# A nanobody against Killer protein

The target was Killer protein from Alphaproteobacteria.

Target sequence: MIKSFRDKRTAALAEGTAPKGVSTDIARRAVVKLFLIDTATRIEDLRVPPGNELEKLKGDRAGQHSIRVNRQWRICFVWRDGDAYETELVDYHS

Starting nanobody, numbered sequentially along the chain: QVQLQESGGGLVQAGGSLRLSCAASGRTSRIASMGWFRQAPGKEREFVATVILRFGVIVYADFVKGRFTLSRDNAKNMVYLQMNSLKPEDTAVYYCGAKGPSPSGEYRPGKYYWGQGTQVTVSS

In silico complex, binder last:
Amino acid sequence: MIKSFRDKRTAALAEGTAPKGVSTDIARRAVVKLFLIDTATRIEDLRVPPGNELEKLKGDRAGQHSIRVNRQWRICFVWRDGDAYETELVDYHS
Amino acid sequence: QVQLQESGGGLVQAGGSLRLSCAASGRTSRIASMGWFRQAPGKEREFVATVILRFGVIVYADFVKGRFTLSRDNAKNMVYLQMNSLKPEDTAVYYCGAKGPSPSGEYRPGKYYWGQGTQVTVSS
């Protein structure tokens, strides 16, 4: 389950509000990914669908995982004991 | 502050169909999502299907694809689950679940509200 969000825009997205600077199309994709995180009980659940491209992060985000929304956007989170913390919609600029 | 009432469960032969209904009442204007979960004996409650109301996006669990269809009637605060091609493995108590808003001033998810559940039994 998601237990916390990192910022206001991700919390608003989870309630069905597209954040400023995020198209409605991207917001629709992102909210589906948030729901997948919220319903997962093990981190391995998030390897499906494979388009999630589940990744354990390094460097400044060490201790986090991410799943893909599209080429530009990912959702990052800390996974601990079956729950997600500090859940954040992140612009990867790729 | 949100009440959920399920109906439509029952006993059906494998390959059969059932239609579940869920009515929401109370403070329904702030519901973020509404949908279905199920719990078989000795298993944890698992997600089946939901609609994310403000986006109109429907999400299905992977095991459901092609067999169950979620629909809604916003005017009546209802969601429906049409279950086709039922298998004995679909036997469970089906719960309507709704997620409320995040608490004001906090970056935490809203809580779930649950109905009492409706039994679905699929005989071979």

All structures and binding changes described here were predicted by computation, not measured.

## 1. Phe55→Leu

With Phe55→Leu in CDR2, the binder was predicted to match the parent sequence, which was retained. Phenylalanine had lain against the target's Leu13, Gly16, Ala27, Arg28 and Val31. Leucine lost Leu13 and Ala27 but kept the rest, including a backbone hydrogen bond to Arg28, suggesting that a smaller hydrophobic group could cover the essential part of this patch.

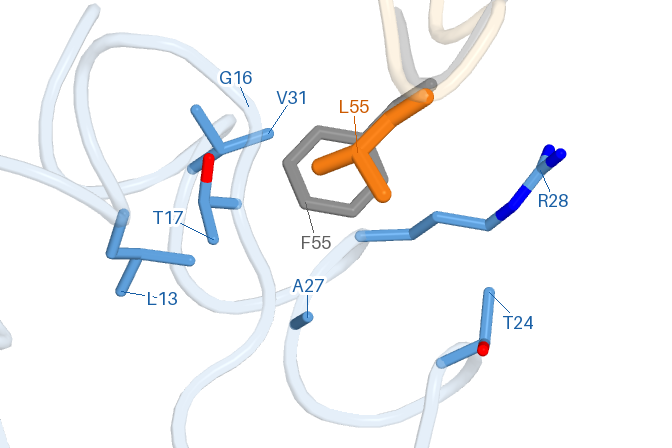
Phe55→Leu near target Gly16, Arg28 and Val31, with the old side chain gray, the new one orange and target residues blue. Here and below, any dashes link polar atoms that lie close in one sampled model; the discussion ignores those that don't recur across predictions.

## 2. Ile52→Arg, Gly56→Asp, Val57→Ser and Arg108→Gln

Following these mutations, the candidate was predicted to bind far more weakly and was discarded. In the parent, Ile52 had rested on target Val31, and Val57 on target Arg28 and Val32, while Gly56 and Arg108 were peripheral. The candidate could not be placed reliably on the target, so its contacts were unknown. Bringing charged and polar groups to a valine-rich surface was a plausible cause.

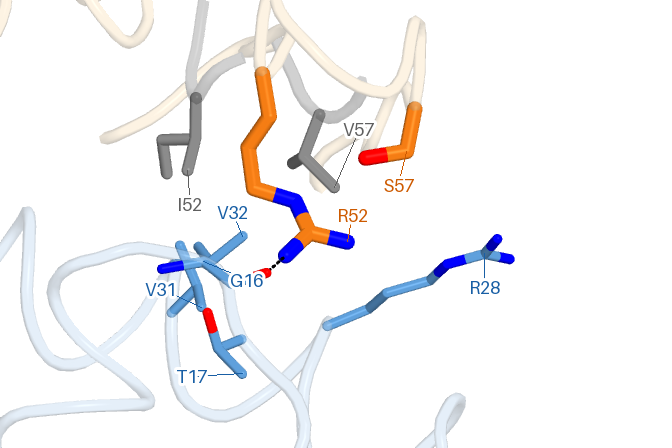
Ile52→Arg and Val57→Ser, with target Arg28, Val31 and Val32.

## 3. Ser102→Arg and Tyr107→Thr

With this CDR3 pair, predicted binding came out stronger, and the candidate became the parent sequence. Arg102 preserved serine's backbone hydrogen bond to target Glu15, added a salt bridge to it, and lay along target Ala11 and Ala12. Thr107 gave up tyrosine's contact with target Arg6 but still touched Phe5, Asp7 and Lys8, and kept the main-chain hydrogen bond to Phe5. The new charge pair was an attractive explanation, although neither mutation was tested alone here.

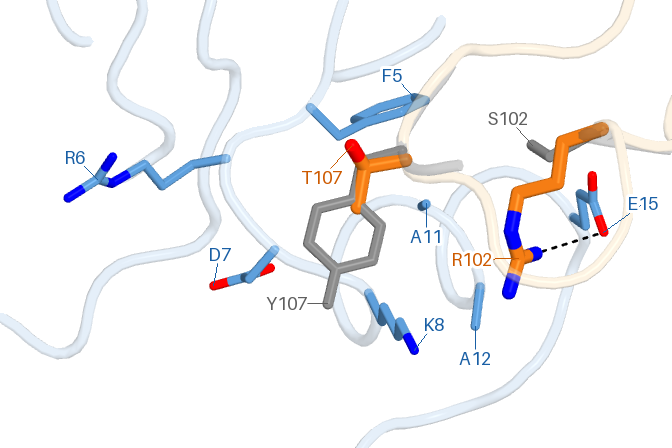
Ser102→Arg and Tyr107→Thr, with target Phe5, Lys8, Ala11 and Glu15.

## 4. Tyr112→Trp

With Tyr112→Trp in CDR3, the modelled association seemed to hold, and the parent sequence stayed. Both side chains touched target Met1 and hydrogen-bonded to Asp38. The larger indole also leaned on target Phe35 and Asp38, but binder Val59 lost its contact with Phe35, perhaps offsetting the gain.

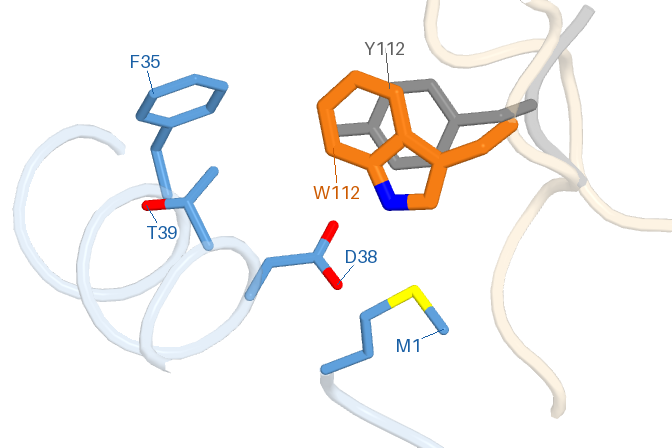
Tyr112→Trp, with target Met1, Phe35, Asp38 and Thr39.

## 5. Ala32→Val, Pro101→Lys, Arg108→Glu and Tyr112→Trp

These mutations gave a stronger predicted binder, and all were carried forward. Val32 in CDR1 touched target Glu15 as alanine had, and Lys101 settled against that glutamate, which proline had only grazed. Position 108 remained marginal. Trp112 kept the hydrogen bond to target Asp38 and reached Thr39, while binder Phe55 lost its Leu13 contact and its hydrogen bond to Arg28. Since Trp112 alone had been neutral, the gain probably involved the other mutations, possibly the positive charge beside Glu15.

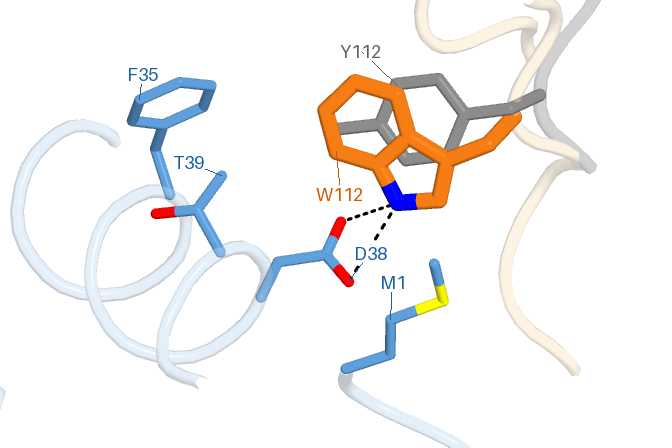
Tyr112→Trp, one of this candidate's mutations, with target Met1, Asp38 and Thr39.

## 6. Ile52→Leu

With Ile52→Leu in CDR2, the binder was expected to perform like the parent sequence, so isoleucine stayed. Leucine maintained the contacts with target Val31 and Val32 and extended to Phe35. This hydrophobic patch apparently accepted either branching pattern, and the added contact brought no evident benefit.

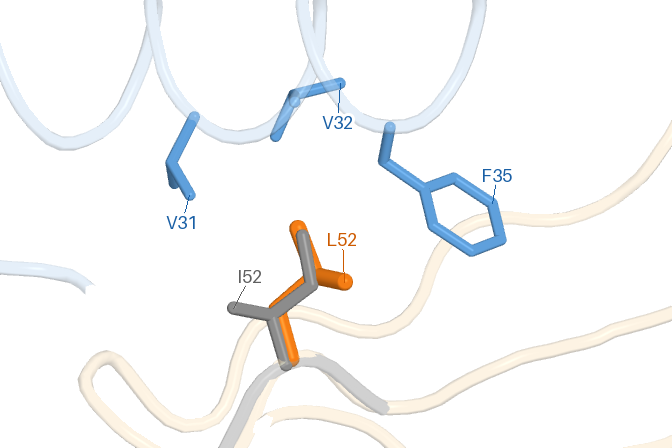
Ile52→Leu, with target Val31, Val32 and Phe35.

## 7. Arg102→Ser

Following the reversion Arg102→Ser, the candidate was predicted to bind as strongly as before, and the parent kept arginine. Serine lost the salt bridge to target Glu15 and the packing along Ala11 and Ala12, leaving the backbone hydrogen bond. Meanwhile, binder Glu106 formed a salt bridge with target Lys8, which may have compensated. In this background the arginine was dispensable, a caution against crediting it for the gain in candidate 3.

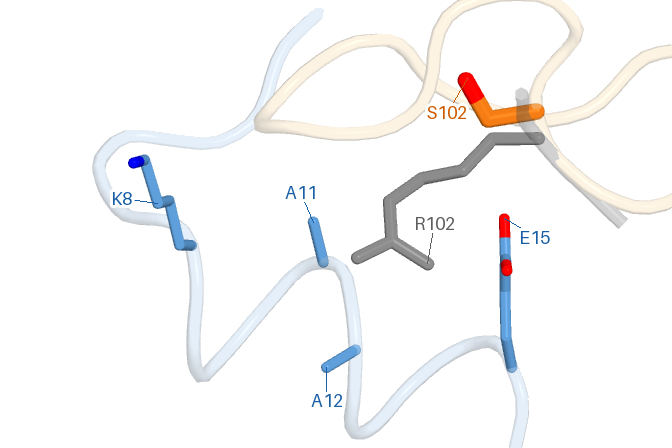
Arg102→Ser, with target Lys8, Ala11, Ala12 and Glu15.

## 8. Thr107→Ser

With Thr107→Ser, computed binding came out about equal to that of the parent sequence, which remained in place. Threonine had sat against target Asp7 and Lys8, whereas serine, a methyl group smaller, only brushed the region. That packing therefore seemed to contribute little.

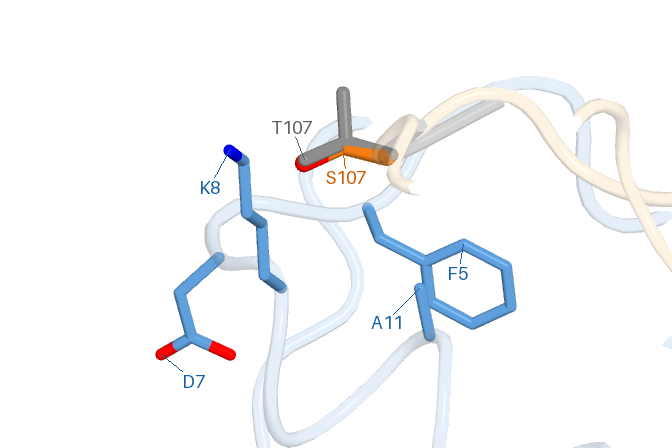
Thr107→Ser, with target Phe5, Asp7, Lys8 and Ala11.

## 9. Gly105→Asp and Pro109→Tyr

With these CDR3 mutations, the predicted association deteriorated, and both were dropped. Asp105, like glycine, scarcely reached target Lys8. Proline had fitted against target Lys3 and Phe5; tyrosine left Lys3 and spread across Ile2, Phe5, Ala14 and Asp38. The broader contact did not explain the decline, but replacing a flexible glycine and a rigid proline may have disturbed the loop's preferred shape.

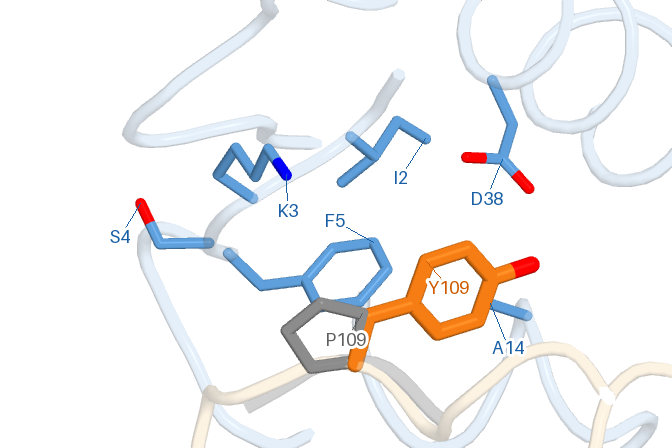
Pro109→Tyr, with target Ile2, Lys3, Phe5, Ala14 and Asp38.

## 10. Thr50→Ser and Phe55→Trp

Introducing this CDR2 pair left predicted binding level with the parent sequence, and neither mutation was adopted. Ser50 still touched target Phe35. Trp55 covered the same target residues as phenylalanine, Gly16, Ala27, Arg28 and Val31, and added Thr24. Together with the leucine result, this suggested that the site accepted hydrophobic side chains of quite different sizes.

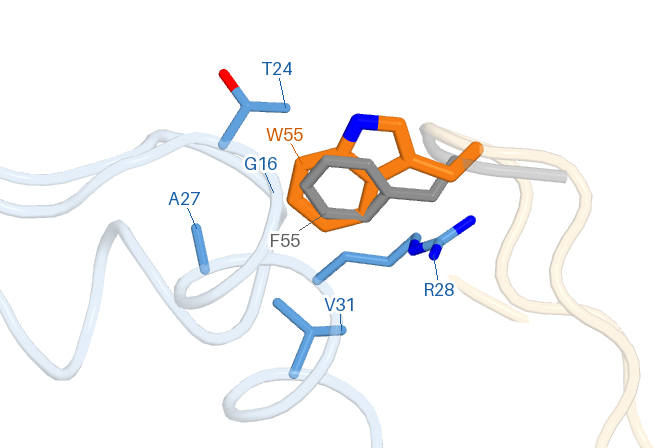
Phe55→Trp, with target Gly16, Thr24, Ala27, Arg28 and Val31.

## 11. Thr50→Asp, Ile52→Asn, Thr107→Ser and Pro109→Tyr

With these mutations in place, the binder was predicted to fall far below the parent sequence, and it was rejected. Asp50 set a carboxylate against target Phe35, and Asn52 largely lost isoleucine's hold on target Val31 and Val32. The binder shifted, with Ser107 making only glancing contact and Tyr109 hydrogen-bonding to the backbone of target Ala14. Ser107 had been tolerated alone, so the likelier causes were polar groups on the hydrophobic patch and the loss of Pro109.

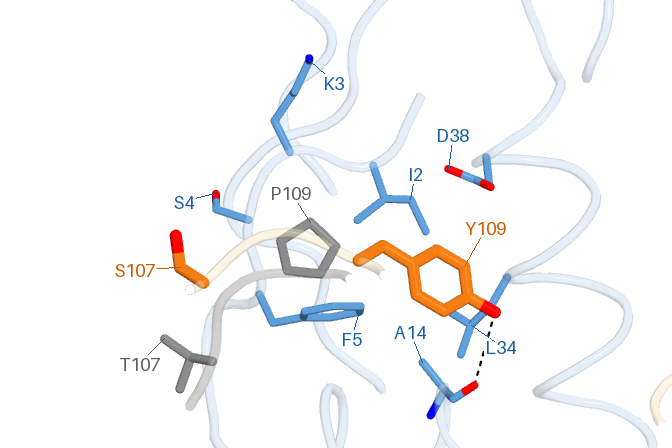
Pro109→Tyr and Thr107→Ser, with target Ile2, Phe5, Ala14 and Asp38.

## 12. Thr50→Val, Lys99→Asp, Lys101→Arg and Gly105→Ala

Following these mutations, modelled binding was far weaker, and the parent sequence stood. Lys99 in CDR3 had formed a salt bridge with target Asp38; aspartate put a like charge there instead, making repulsion the most plausible cause. Arg101 also drew back from target Glu15, and binder Arg102 lost its salt bridge to that residue. Val50 kept the contact with target Phe35, while Ala105 had no lasting partner.

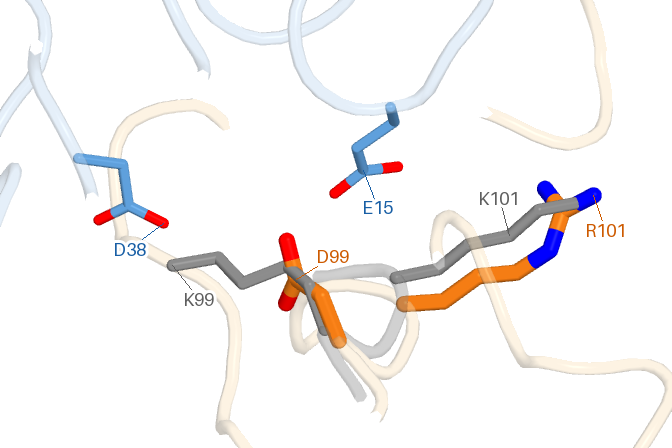
Lys99→Asp and Lys101→Arg, with target Asp38 and Glu15.

## 13. Val57→Thr

With Val57→Thr in CDR2, predicted binding came out stronger, and this candidate became the parent sequence. Valine had leaned on target Arg28, whereas threonine only skimmed Arg28 and Val32. Elsewhere, binder Trp112 gained contact with target Phe35. The local contacts did not account for the improvement, although a hydroxyl in place of a methyl group may have suited a partly exposed position.

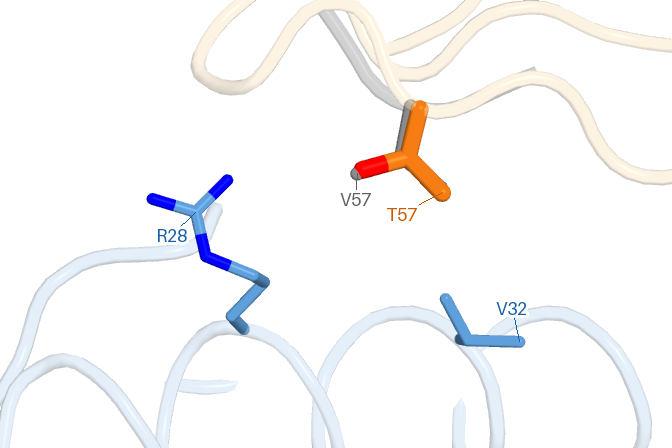
Val57→Thr, with target Arg28 and Val32.

## 14. Thr50→Ala, Lys99→Arg, Arg102→Leu and Pro109→Gly

With these mutations, the computed association seemed to weaken, and none was kept. Ala50 still touched target Phe35, and Arg99 preserved the salt bridge to target Asp38. Leu102 retained only the backbone hydrogen bond to target Glu15. Gly109 traded proline's packing along target Ile2 through Phe5 for a main-chain hydrogen bond to Lys3. Because Arg102 had earlier been dispensable, the loss of proline's fit and rigidity was the stronger suspect.

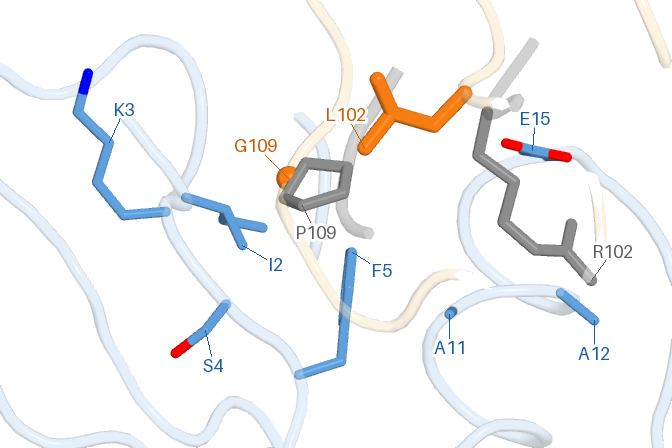
Pro109→Gly and Arg102→Leu, with target Ile2, Lys3, Phe5 and Glu15.

## 15. Thr50→Pro, Arg54→Pro, Phe55→Glu and Pro109→Asn

These mutations produced a weaker predicted binder, leaving the parent sequence unchanged. Pro50 stayed on target Phe35, but Pro54 lost arginine's hydrogen bond to the backbone of target Gly16. Glu55 formed a salt bridge with target Arg28 while abandoning Gly16, Ala27 and Val31. Asn109 hydrogen-bonded to the target's Ile2 backbone and Asp38. The new polar interactions apparently failed to repay the lost packing, and the introduced prolines may also have strained CDR2.

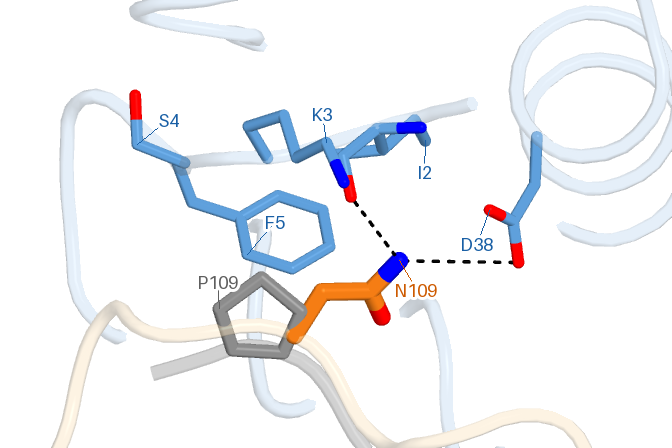
Pro109→Asn, with target Ile2, Phe5 and Asp38.

## 16. Glu106→Asp

With Glu106→Asp in CDR3, the binder was predicted to match the parent sequence, and glutamate was retained. Both acids hovered at the edge of the interface near target Lys8 and Ala11. Shortening the side chain kept its charge and removed no firm contact, consistent with the neutral result.

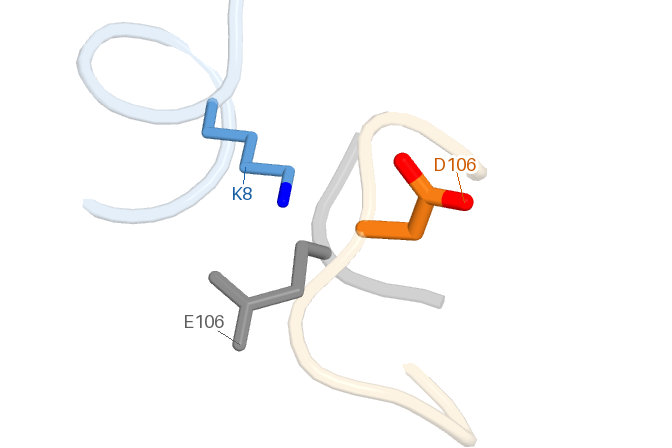
Glu106→Asp, with target Lys8.

## 17. Ser33→Gly, Ile52→Thr, Phe55→Ser and Lys101→Arg

Following these mutations, the candidate was expected to bind far more weakly and was set aside. Ser55 made no stable contact where phenylalanine had covered a broad patch, and Thr52 left target Val31 and Val32 for Phe35. Arg101 again barely reached target Glu15, while position 33 remained marginal. Binder Phe47 also came away from target Phe35. Stripping hydrophobic bulk from CDR2 probably accounted for much of the decline.

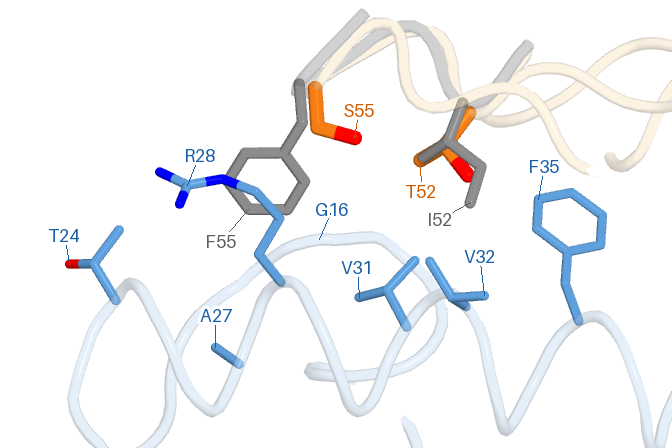
Phe55→Ser and Ile52→Thr, with target Arg28, Val31, Val32 and Phe35.

## 18. Val32→Ala, Arg54→Leu, Phe55→Tyr and Trp112→Tyr

With these mutations, predicted binding came out weaker than for the parent sequence, which was kept. Binder Ala32 still touched target Glu15. Leu54 could not make arginine's hydrogen bond to the target's Gly16 backbone; Tyr55 supplied one instead but lost contact with Ala27. Tyr112 kept its hydrogen bond to target Asp38 while surrendering the packing on Phe35, Asp38 and Thr39. Several modest losses may have added up.

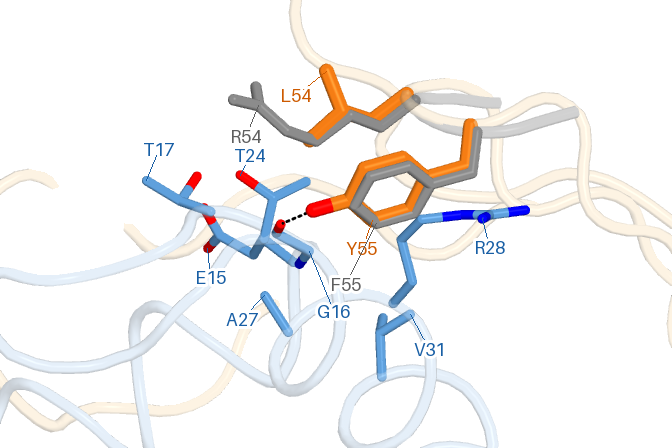
Phe55→Tyr and Arg54→Leu, with target Gly16, Ala27, Arg28 and Val31.

## The resulting design

Candidate 13 was the best overall, with a confidently modelled interface and far stronger predicted binding than the starting nanobody. It carried Ala32→Val, Val57→Thr, Pro101→Lys, Ser102→Arg, Tyr107→Thr, Arg108→Glu and Tyr112→Trp.

Final sequence: QVQLQESGGGLVQAGGSLRLSCAASGRTSRIVSMGWFRQAPGKEREFVATVILRFGTIVYADFVKGRFTLSRDNAKNMVYLQMNSLKPEDTAVYYCGAKGKRPSGETEPGKWYWGQGTQVTVSS

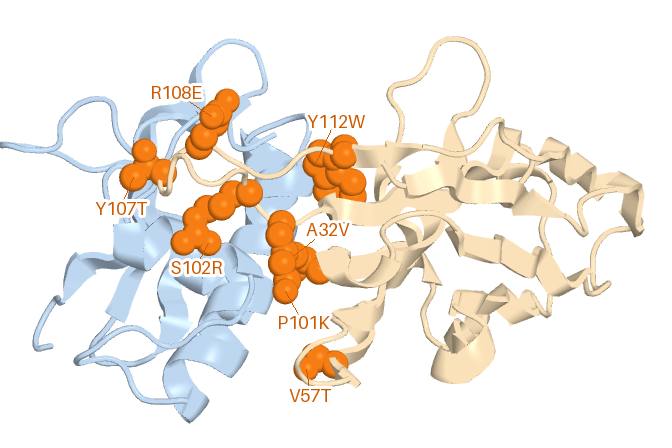
The final complex, with the target pale blue, the binder pale orange and the side chains that differ from the start as orange spheres.

## What the predictions favored

The predictions favored hydrophobic cover for the target helix bearing Ala27, Val31, Val32 and Phe35. Binder positions 52 and 55 supplied much of it, supported by Phe47, Thr50 and Val59. Isoleucine or leucine served at 52, and phenylalanine, leucine or tryptophan at 55. Alongside them, Arg54 hydrogen-bonded to the target's Gly16 backbone, and threonine was preferred to valine at 57.

Against the target's acidic residues, the favored binder placed Lys99 and the hydrogen-bonding Trp112 at Asp38, and Lys101 and Arg102 at Glu15, although serine could replace the arginine. Pro109 fitted the target's N-terminal segment, and every candidate that replaced it fared worse, always in company with other mutations. Binder positions 106 and 107 tolerated conservative changes.

The features to avoid, all inferred from combined mutations, were polar or charged side chains at 52, small polar or acidic ones at 55, an acid at 50 against target Phe35, and an acid at 99 facing target Asp38. Extra contacts alone did not reliably improve predicted binding, which appeared to depend more on preserving hydrophobic cover, complementary charge and loop shape.